User: The target is a LysR substrate-binding domain-containing protein from Actinomycetes.

Target sequence: MRLVHLLDDPYRAVLPKGHRLAVKRVLDLADLAGEPWVGSERPGPCLDAVLDGCAAAGFTPAYVVESEDYATAQGFVAAGLGISLIPDLGLANRHSGVVVRRVRGPEPVRSIHAAVRETSLGRPALDGLLAALRNASAG

Starting minibinder: MEDLIELVKKELGVKEEKREGERFAVLKTKKGIKVAVTDGKLTKEMFEKHEDAPIYIFSNKEYFILN

A model of the two together, with the target as the first chain:
């Protein structure tokens, strides 16, 4: 098996329109510590990345509702139940009732990788497929 | 994991999608190459079960500590 990094996909803060923190272009992750949180990730490495980032910022999120679908999570945020962190890829079809902000201190990130069978390495069709996936993340 | 599936559909085209539970899918691209997708850990069992899929797309690098 050969591991190939495809892209880094940073989490964005997703706030209801009119939220007091929306005046900032970039939020400190700790700014969100006191907010009610809408869950956006199933248990696993993506949720671990969010929780690890929050722990590094000094807090554990207080989830008021959990959703395992980024569109549903945005709906809850738009309804005013709380804020969320959603990876940038998951915001391609942004809900009109939310605003999206970058986060620092730290910026949680999910890394997208491909595990490639070694017997398949060097095949032009596979190389083209990998290049297409990497180029999509650059856009 | 729906966003990862949509990425593959958008960039490569997909003829067939087979879900195995809520966290694993095998996508047959229009060029015939199979791409497996998971939003959980990539396990050795998954990798060995789908030997006809040359590529597994997954999140984060904590997949499995095997050599």
């Amino acid at each position: 098996m050969r591991l190939v990094h495809l892209l880094d996909d940073p989490y964005r803060a997703v706030l209801p329109k009119g939220h007091r923190l929306a005046v900032k272009r970039v939020l400190d992750l700790a700014d969100l510590a006191g907010e009610p949180w809408v869950g956006s990730e199933r248990p696993g490495p993506c949720l671990d990345a969010v929780l690890d980032g929050c722990a590094a910022a000094g807090f554990t999120p207080a989830y008021v509702v959990e959703s395992e679908d980024y569109a549903t999570a945005q709906g809850f945020v738009a309804a005013g139940l709380g804020i969320s962190l959603i990876p940038d890829l998951g915001l391609a079809n942004r809900h009109s009732g939310v605003v999206v902000r970058r986060v620092r201190g730290p910026e949680p990130v999910r890394s997208i990788h491909a595990a490639v069978r070694e017997t398949s390495l060097g095949r032009p069709a596979l190389d083209g497929l990998l290049a297409a996936l990497r180029n999509a993340s650059a856009g | 994991m729906e966003d990862l599936i949509e990425l593959v559909k958008k960039e490569l085209g997909v003829k067939e999608e087979k879900r195995e539970g809520e966290r694993f899918a095998v996508l047959k691209t229009k060029k015939g190459i199979k791409v497996a997708v998971t939003d959980g850990k990539l396990t050795k069992e998954m990798f060995e079960k789908h030997e006809d899929a040359p590529i597994y797309i997954f999140s984060n690098k904590e997949y499995f500590i095997l050599n």

Nothing here is assayed; all structures and effects on binding are a model's predictions. What does the binder swap F47Y do?

Model: Predicted binding is about the same. At this spot in the binder's second helix, either ring lies against target Met1 and Arg117, and the backbone hydrogen bond to Arg117 persists. The starting design stays the baseline.

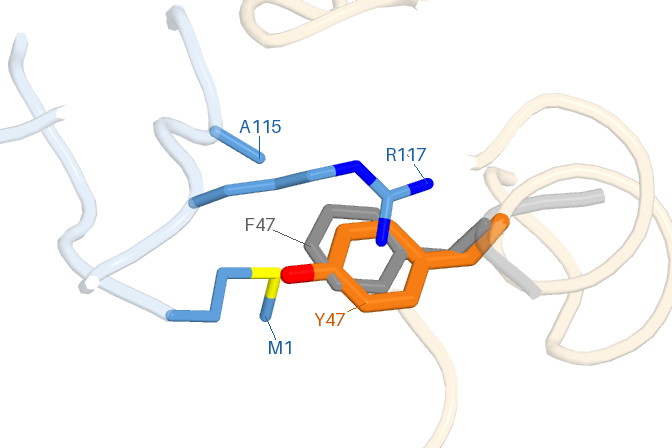
F47Y, with the old side chain gray, the new one orange, and target Met1, Ala115 and Arg117 blue. These views use one predicted model apiece and draw its polar contacts as dashes; only those that persist from model to model count as bonds in the text.

User: What about I33F, in the third strand?

Model: The variant is level with the baseline. Isoleucine touches target Ala125 and Leu129; phenylalanine keeps Ala125 and trades Leu129 for Arg123 and Leu126, with no evident net benefit.

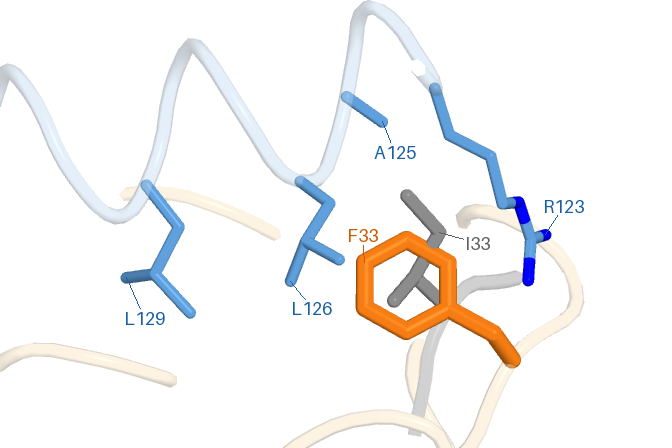
I33F beside target Arg123, Ala125, Leu126 and Leu129.

User: And N60D, in the loop after the fourth strand?

Model: The prediction hardly moves. Aspartate loses asparagine's side-chain hydrogen bonds to the backbone of target Pro45 and Ser111. It still rests on Pro45 and pairs backbone to backbone with Ser111, which may be enough.

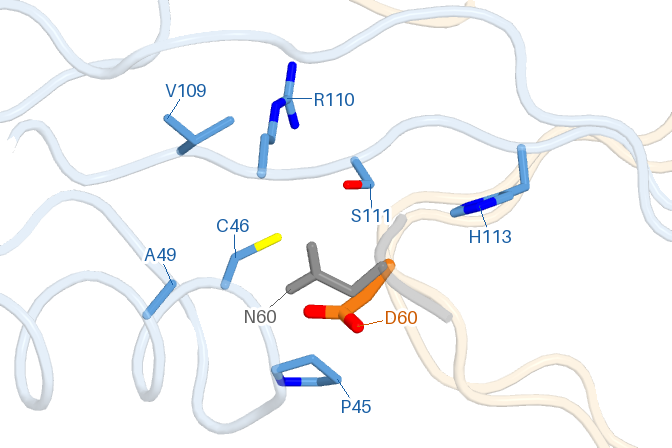
N60D among target residues including Pro45 and Ser111.

User: What happens with R23W/I55R?

Model: This is a far poorer predicted binder, and it cannot be placed reliably on the target. In the baseline, binder loop residue Arg23 touches target Arg42 and hydrogen-bonds to the backbone of Pro43, while binder Ile55, in the fourth strand, sits against target Leu126, Leu129 and Leu130. A charge among those leucines is plausibly costly, but neither swap is tested alone.

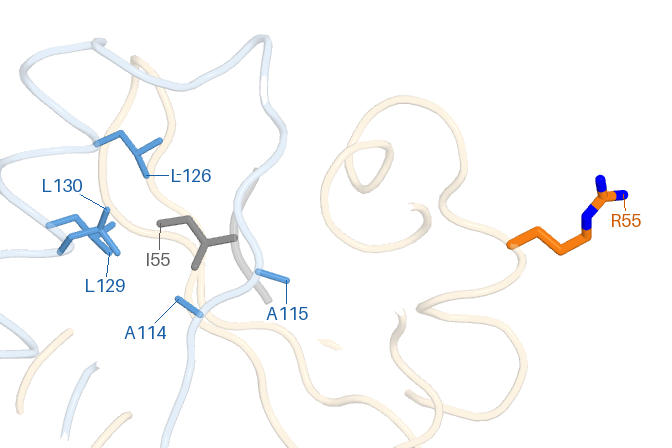
I55R laid onto the earlier design's pose, near target Leu126, Leu129 and Leu130.

User: How does L4D, in the first helix, fare?

Model: It gives a poorer predicted binder. Leucine's contact with target Ile112 is replaced by a salt bridge to Arg110. The charge pair apparently fails to repay the lost hydrophobic packing and the cost of stripping water from a carboxylate.

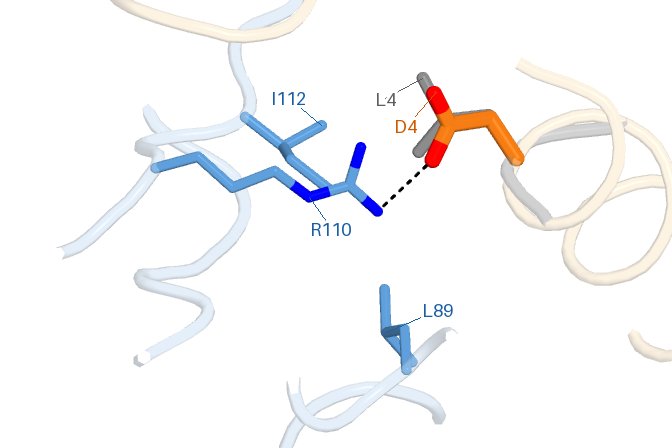
L4D with target Leu89, Arg110 and Ile112.

User: What about I57F, in the fourth strand?

Model: There is no appreciable change. The ring retains target Leu6 and also reaches Ala114 and Leu133, but binder Phe58 loses its own contact with Ala114. The extra bulk may largely redistribute the packing.

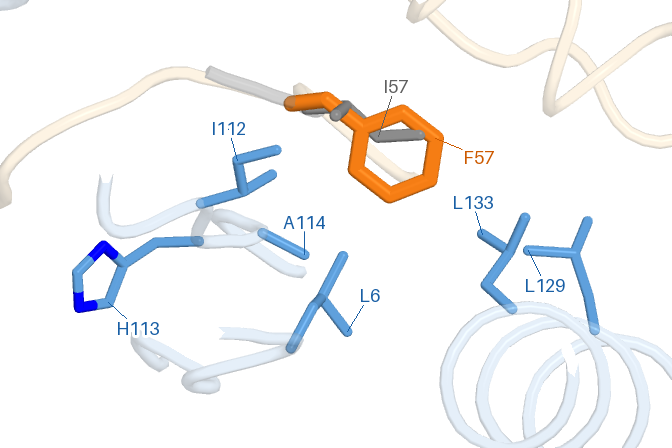
I57F near target Leu6, Ala114 and Leu133.

User: And next door, F58Q?

Model: It comes out roughly even. Glutamine gives up the ring's packing against target Leu3, His113, Ala114 and Ala115, while the backbone hydrogen bond to His113 survives and binder Ser59 picks up target Arg110. Strand pairing may matter more here than the side chain.

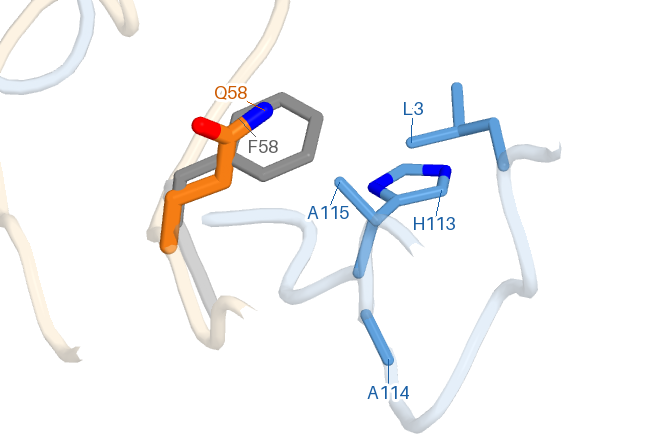
F58Q facing target Leu3, His113, Ala114 and Ala115.

User: What does I33E do?

Model: Predicted binding holds steady. Glutamate leaves target Ala125, keeps Leu129 and forms a salt bridge with Arg123. That nearby arginine may explain why a charge is tolerated.

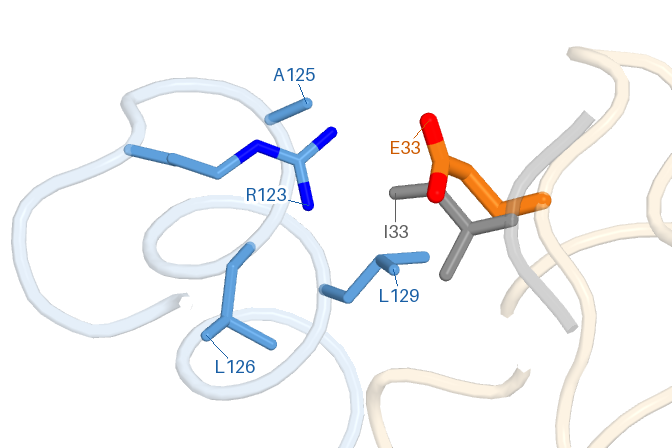
I33E alongside target Arg123, Ala125 and Leu129.

User: How about V35K/N60F?

Model: The result is a much poorer predicted binder, with no dependable bound arrangement. In the baseline, binder Val35 in the third strand only grazes target Leu129, and binder Asn60 hydrogen-bonds to target Pro45 and Ser111. Lysine may bring charge too near a hydrophobic surface, or phenylalanine may crowd a polar site; their effects cannot be separated.

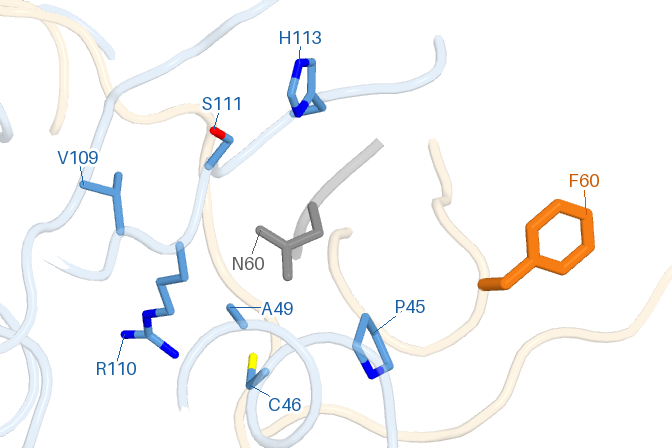
N60F overlaid on the earlier design's pose, near target Pro45 and Ser111.

User: What about F64H, in the loop near the binder's end?

Model: It makes little difference. Histidine has no lasting contact in place of phenylalanine's with target Met1, but binder Ile65 now touches that methionine.

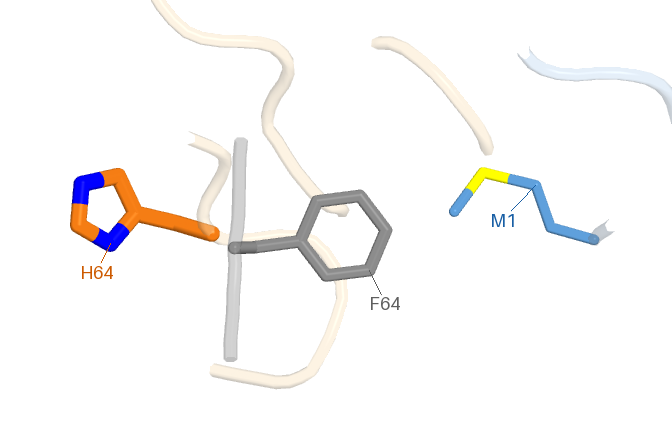
F64H with target Met1.

User: And F64V?

Model: This also matches the baseline. Valine loses target Met1 too, suggesting the ring is dispensable. Elsewhere, binder Phe47 gains target Ala115, and binder Tyr56 loses its hydrogen bond to target Arg117.

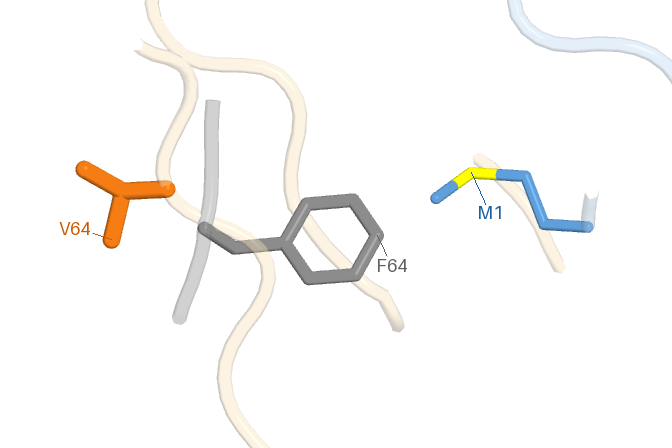
F64V with target Met1.

User: What does Y63I do in that loop?

Model: The outcome is essentially unchanged. Isoleucine covers target Met1 and Leu3 as tyrosine does, so this contact seems to need neither ring nor hydroxyl.

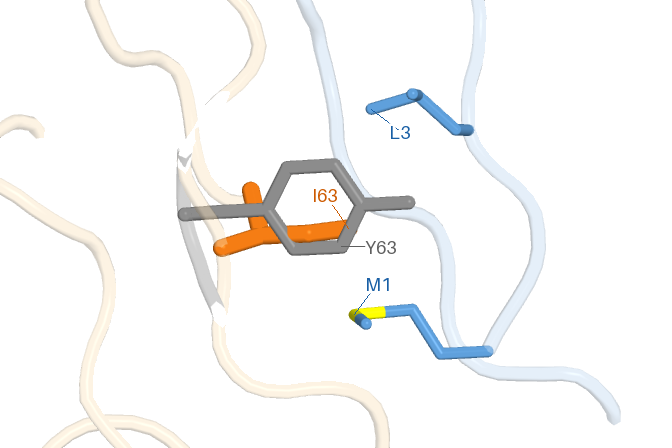
Y63I beside target Met1 and Leu3.

User: How does I33L compare?

Model: It is neither a better nor a poorer predicted binder. Leucine holds target Ala125 but lets go of Leu129, while binder Ile55 and Ile57 gain target Ala114 and Leu133, respectively.

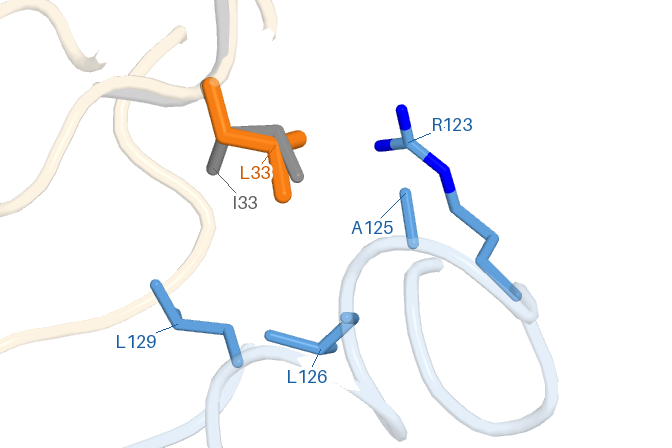
I33L near target Ala125 and Leu129.

User: And I33W?

Model: Again the prediction is about even. Like phenylalanine, tryptophan meets target Arg123, Ala125 and Leu126 and leaves Leu129. Tolerance of such different side chains suggests a roomy edge of the interface.

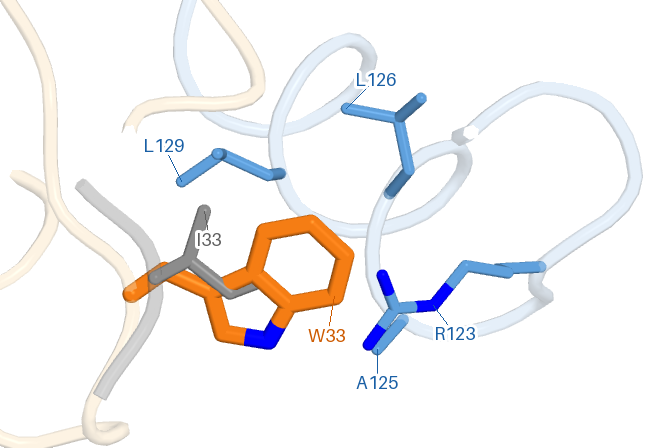
I33W with target Arg123, Ala125, Leu126 and Leu129.

User: What about the loop swaps H50Y/K61L?

Model: Together they are neutral. Binder position 50 bonds to target Arg117 through its backbone, which tyrosine preserves, and leucine leans on target His113 as lysine does.

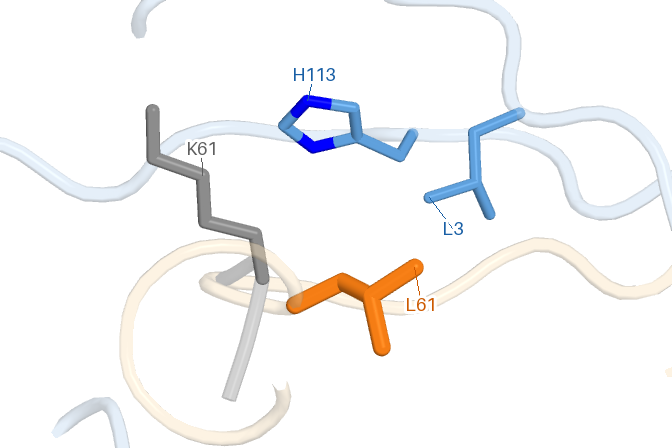
K61L near target Leu3 and His113.

User: What comes of E11D/V35F?

Model: The pair makes a poorer predicted binder. In the binder's first helix, Asp11 keeps glutamate's contact with target Ala136, while binder Phe35 settles against target Leu129, which valine only brushes. That helix even gains contacts, and although binder Glu51 loses target Arg117, neutral variants share that loss. The contacts do not explain the decline.

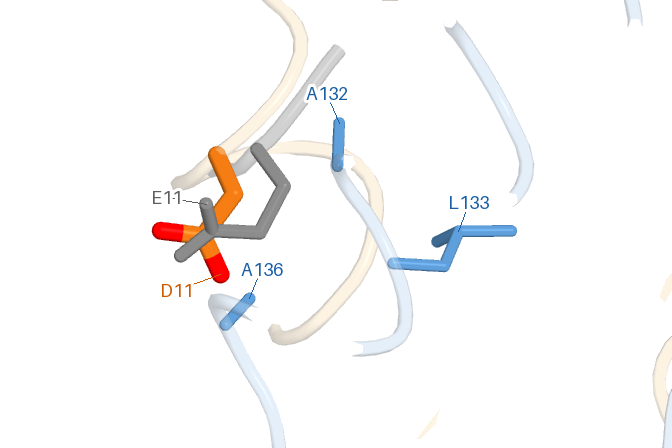
E11D beside target Ala132, Leu133 and Ala136.

User: And F47R/I57A?

Model: This variant is a poorer predicted binder, so the baseline is still the starting design. Binder Arg47 keeps target Met1 but loses Arg117, whose hydrogen bonds to binder Pro54 and Tyr56 also disappear. Binder Ala57 no longer reaches target Leu6. Repulsion between the arginines, a gap left by alanine, or both could be responsible.

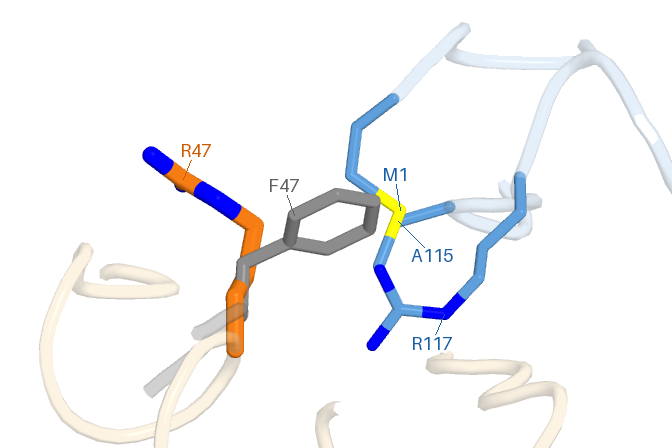
F47R with target Met1, Ala115 and Arg117.

User: What does K61P do?

Model: It yields a far better predicted binder and becomes the baseline. Proline touches target His113 just as lysine does, but its neighbors rearrange. Binder Ser59 meets target Arg110, and binder Asn60 exchanges a hydrogen bond to the backbone of target Pro45 for one to Val109. Binder Glu62 bonds to target Ser111 and escapes the like charge of Asp48, though binder Ile57 loses target Leu6.

Proline restricts backbone rotation, so it may hold this loop in a shape that suits the target's strand. Leucine here, tested alongside H50Y, brings no gain, which fits an effect of shape more than simple removal of charge.

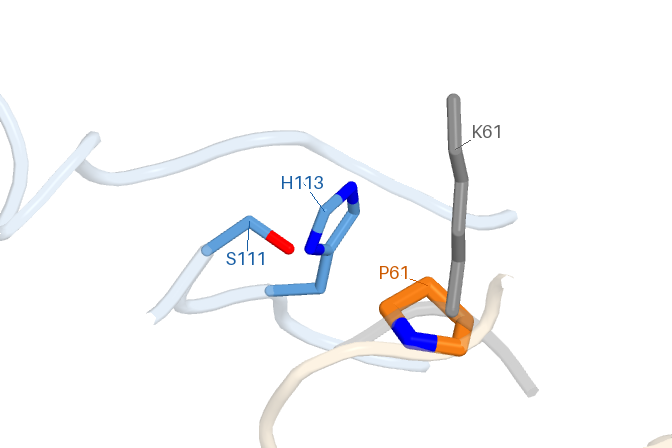
K61P beside target Ser111 and His113.

User: On that baseline, what about F47V/Y56F?

Model: It is a better predicted binder, and both swaps are kept. Binder Val47 retains target Met1 and the backbone hydrogen bond to Arg117, but stops packing against that arginine. In the fourth strand, binder Phe56 gives up tyrosine's hydrogen bond to target Arg117 and instead lies against Met1 and Arg117, still pairing with the backbone of Ala115. Binder Ile57 regains target Leu6, and binder Ile55 trades target Leu129 for Ala114. The smaller valine may make room for the ring, but neither swap can be credited alone.

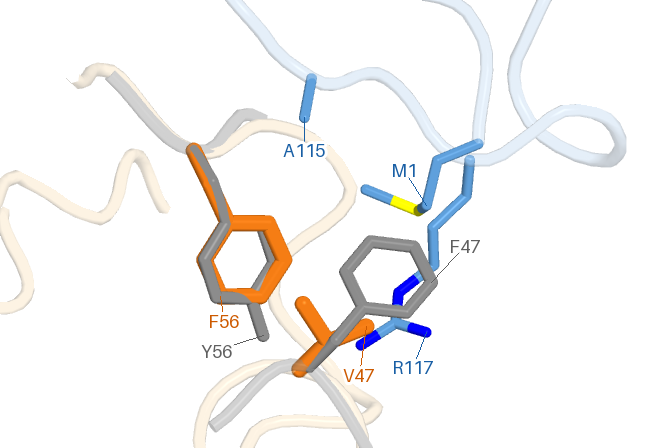
F47V/Y56F with target Met1, Ala115 and Arg117.

User: Which design is best overall?

Model: The one carrying F47V/Y56F/K61P, a far better predicted binder than the start, with a confidently modelled interface.

Final sequence: MEDLIELVKKELGVKEEKREGERFAVLKTKKGIKVAVTDGKLTKEMVEKHEDAPIFIFSNPEYFILN

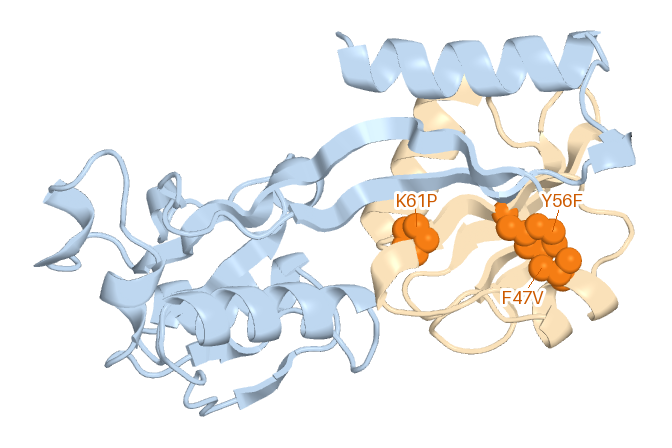
The whole final complex, with the target pale blue, the binder pale orange and the side chains changed by F47V/Y56F/K61P as orange spheres.

User: What does this target want from a binder?

Model: The predictions favor backbone pairing, with binder positions 54, 56, 58 and 60 bonded to target Arg117, Ala115, His113 and Ser111. Around that, they favor hydrophobic side chains: binder Leu4 on target Ile112, binder Ile55 on target Leu126 and Leu130, and isoleucine or phenylalanine at binder position 57 on target Leu6. Proline at binder position 61 gives the clearest gain, and valine at 47 with phenylalanine at 56 adds to it. Asparagine or aspartate serves at 60, while 33, 58, 63 and 64 tolerate the swaps tried on the starting design.

The predictions disfavor aspartate at binder position 4, even with a salt bridge. They also argue against E11D/V35F and F47R/I57A, and most strongly against R23W/I55R and V35K/N60F, each of which combines a bulky new ring with a charge beside the target's leucines.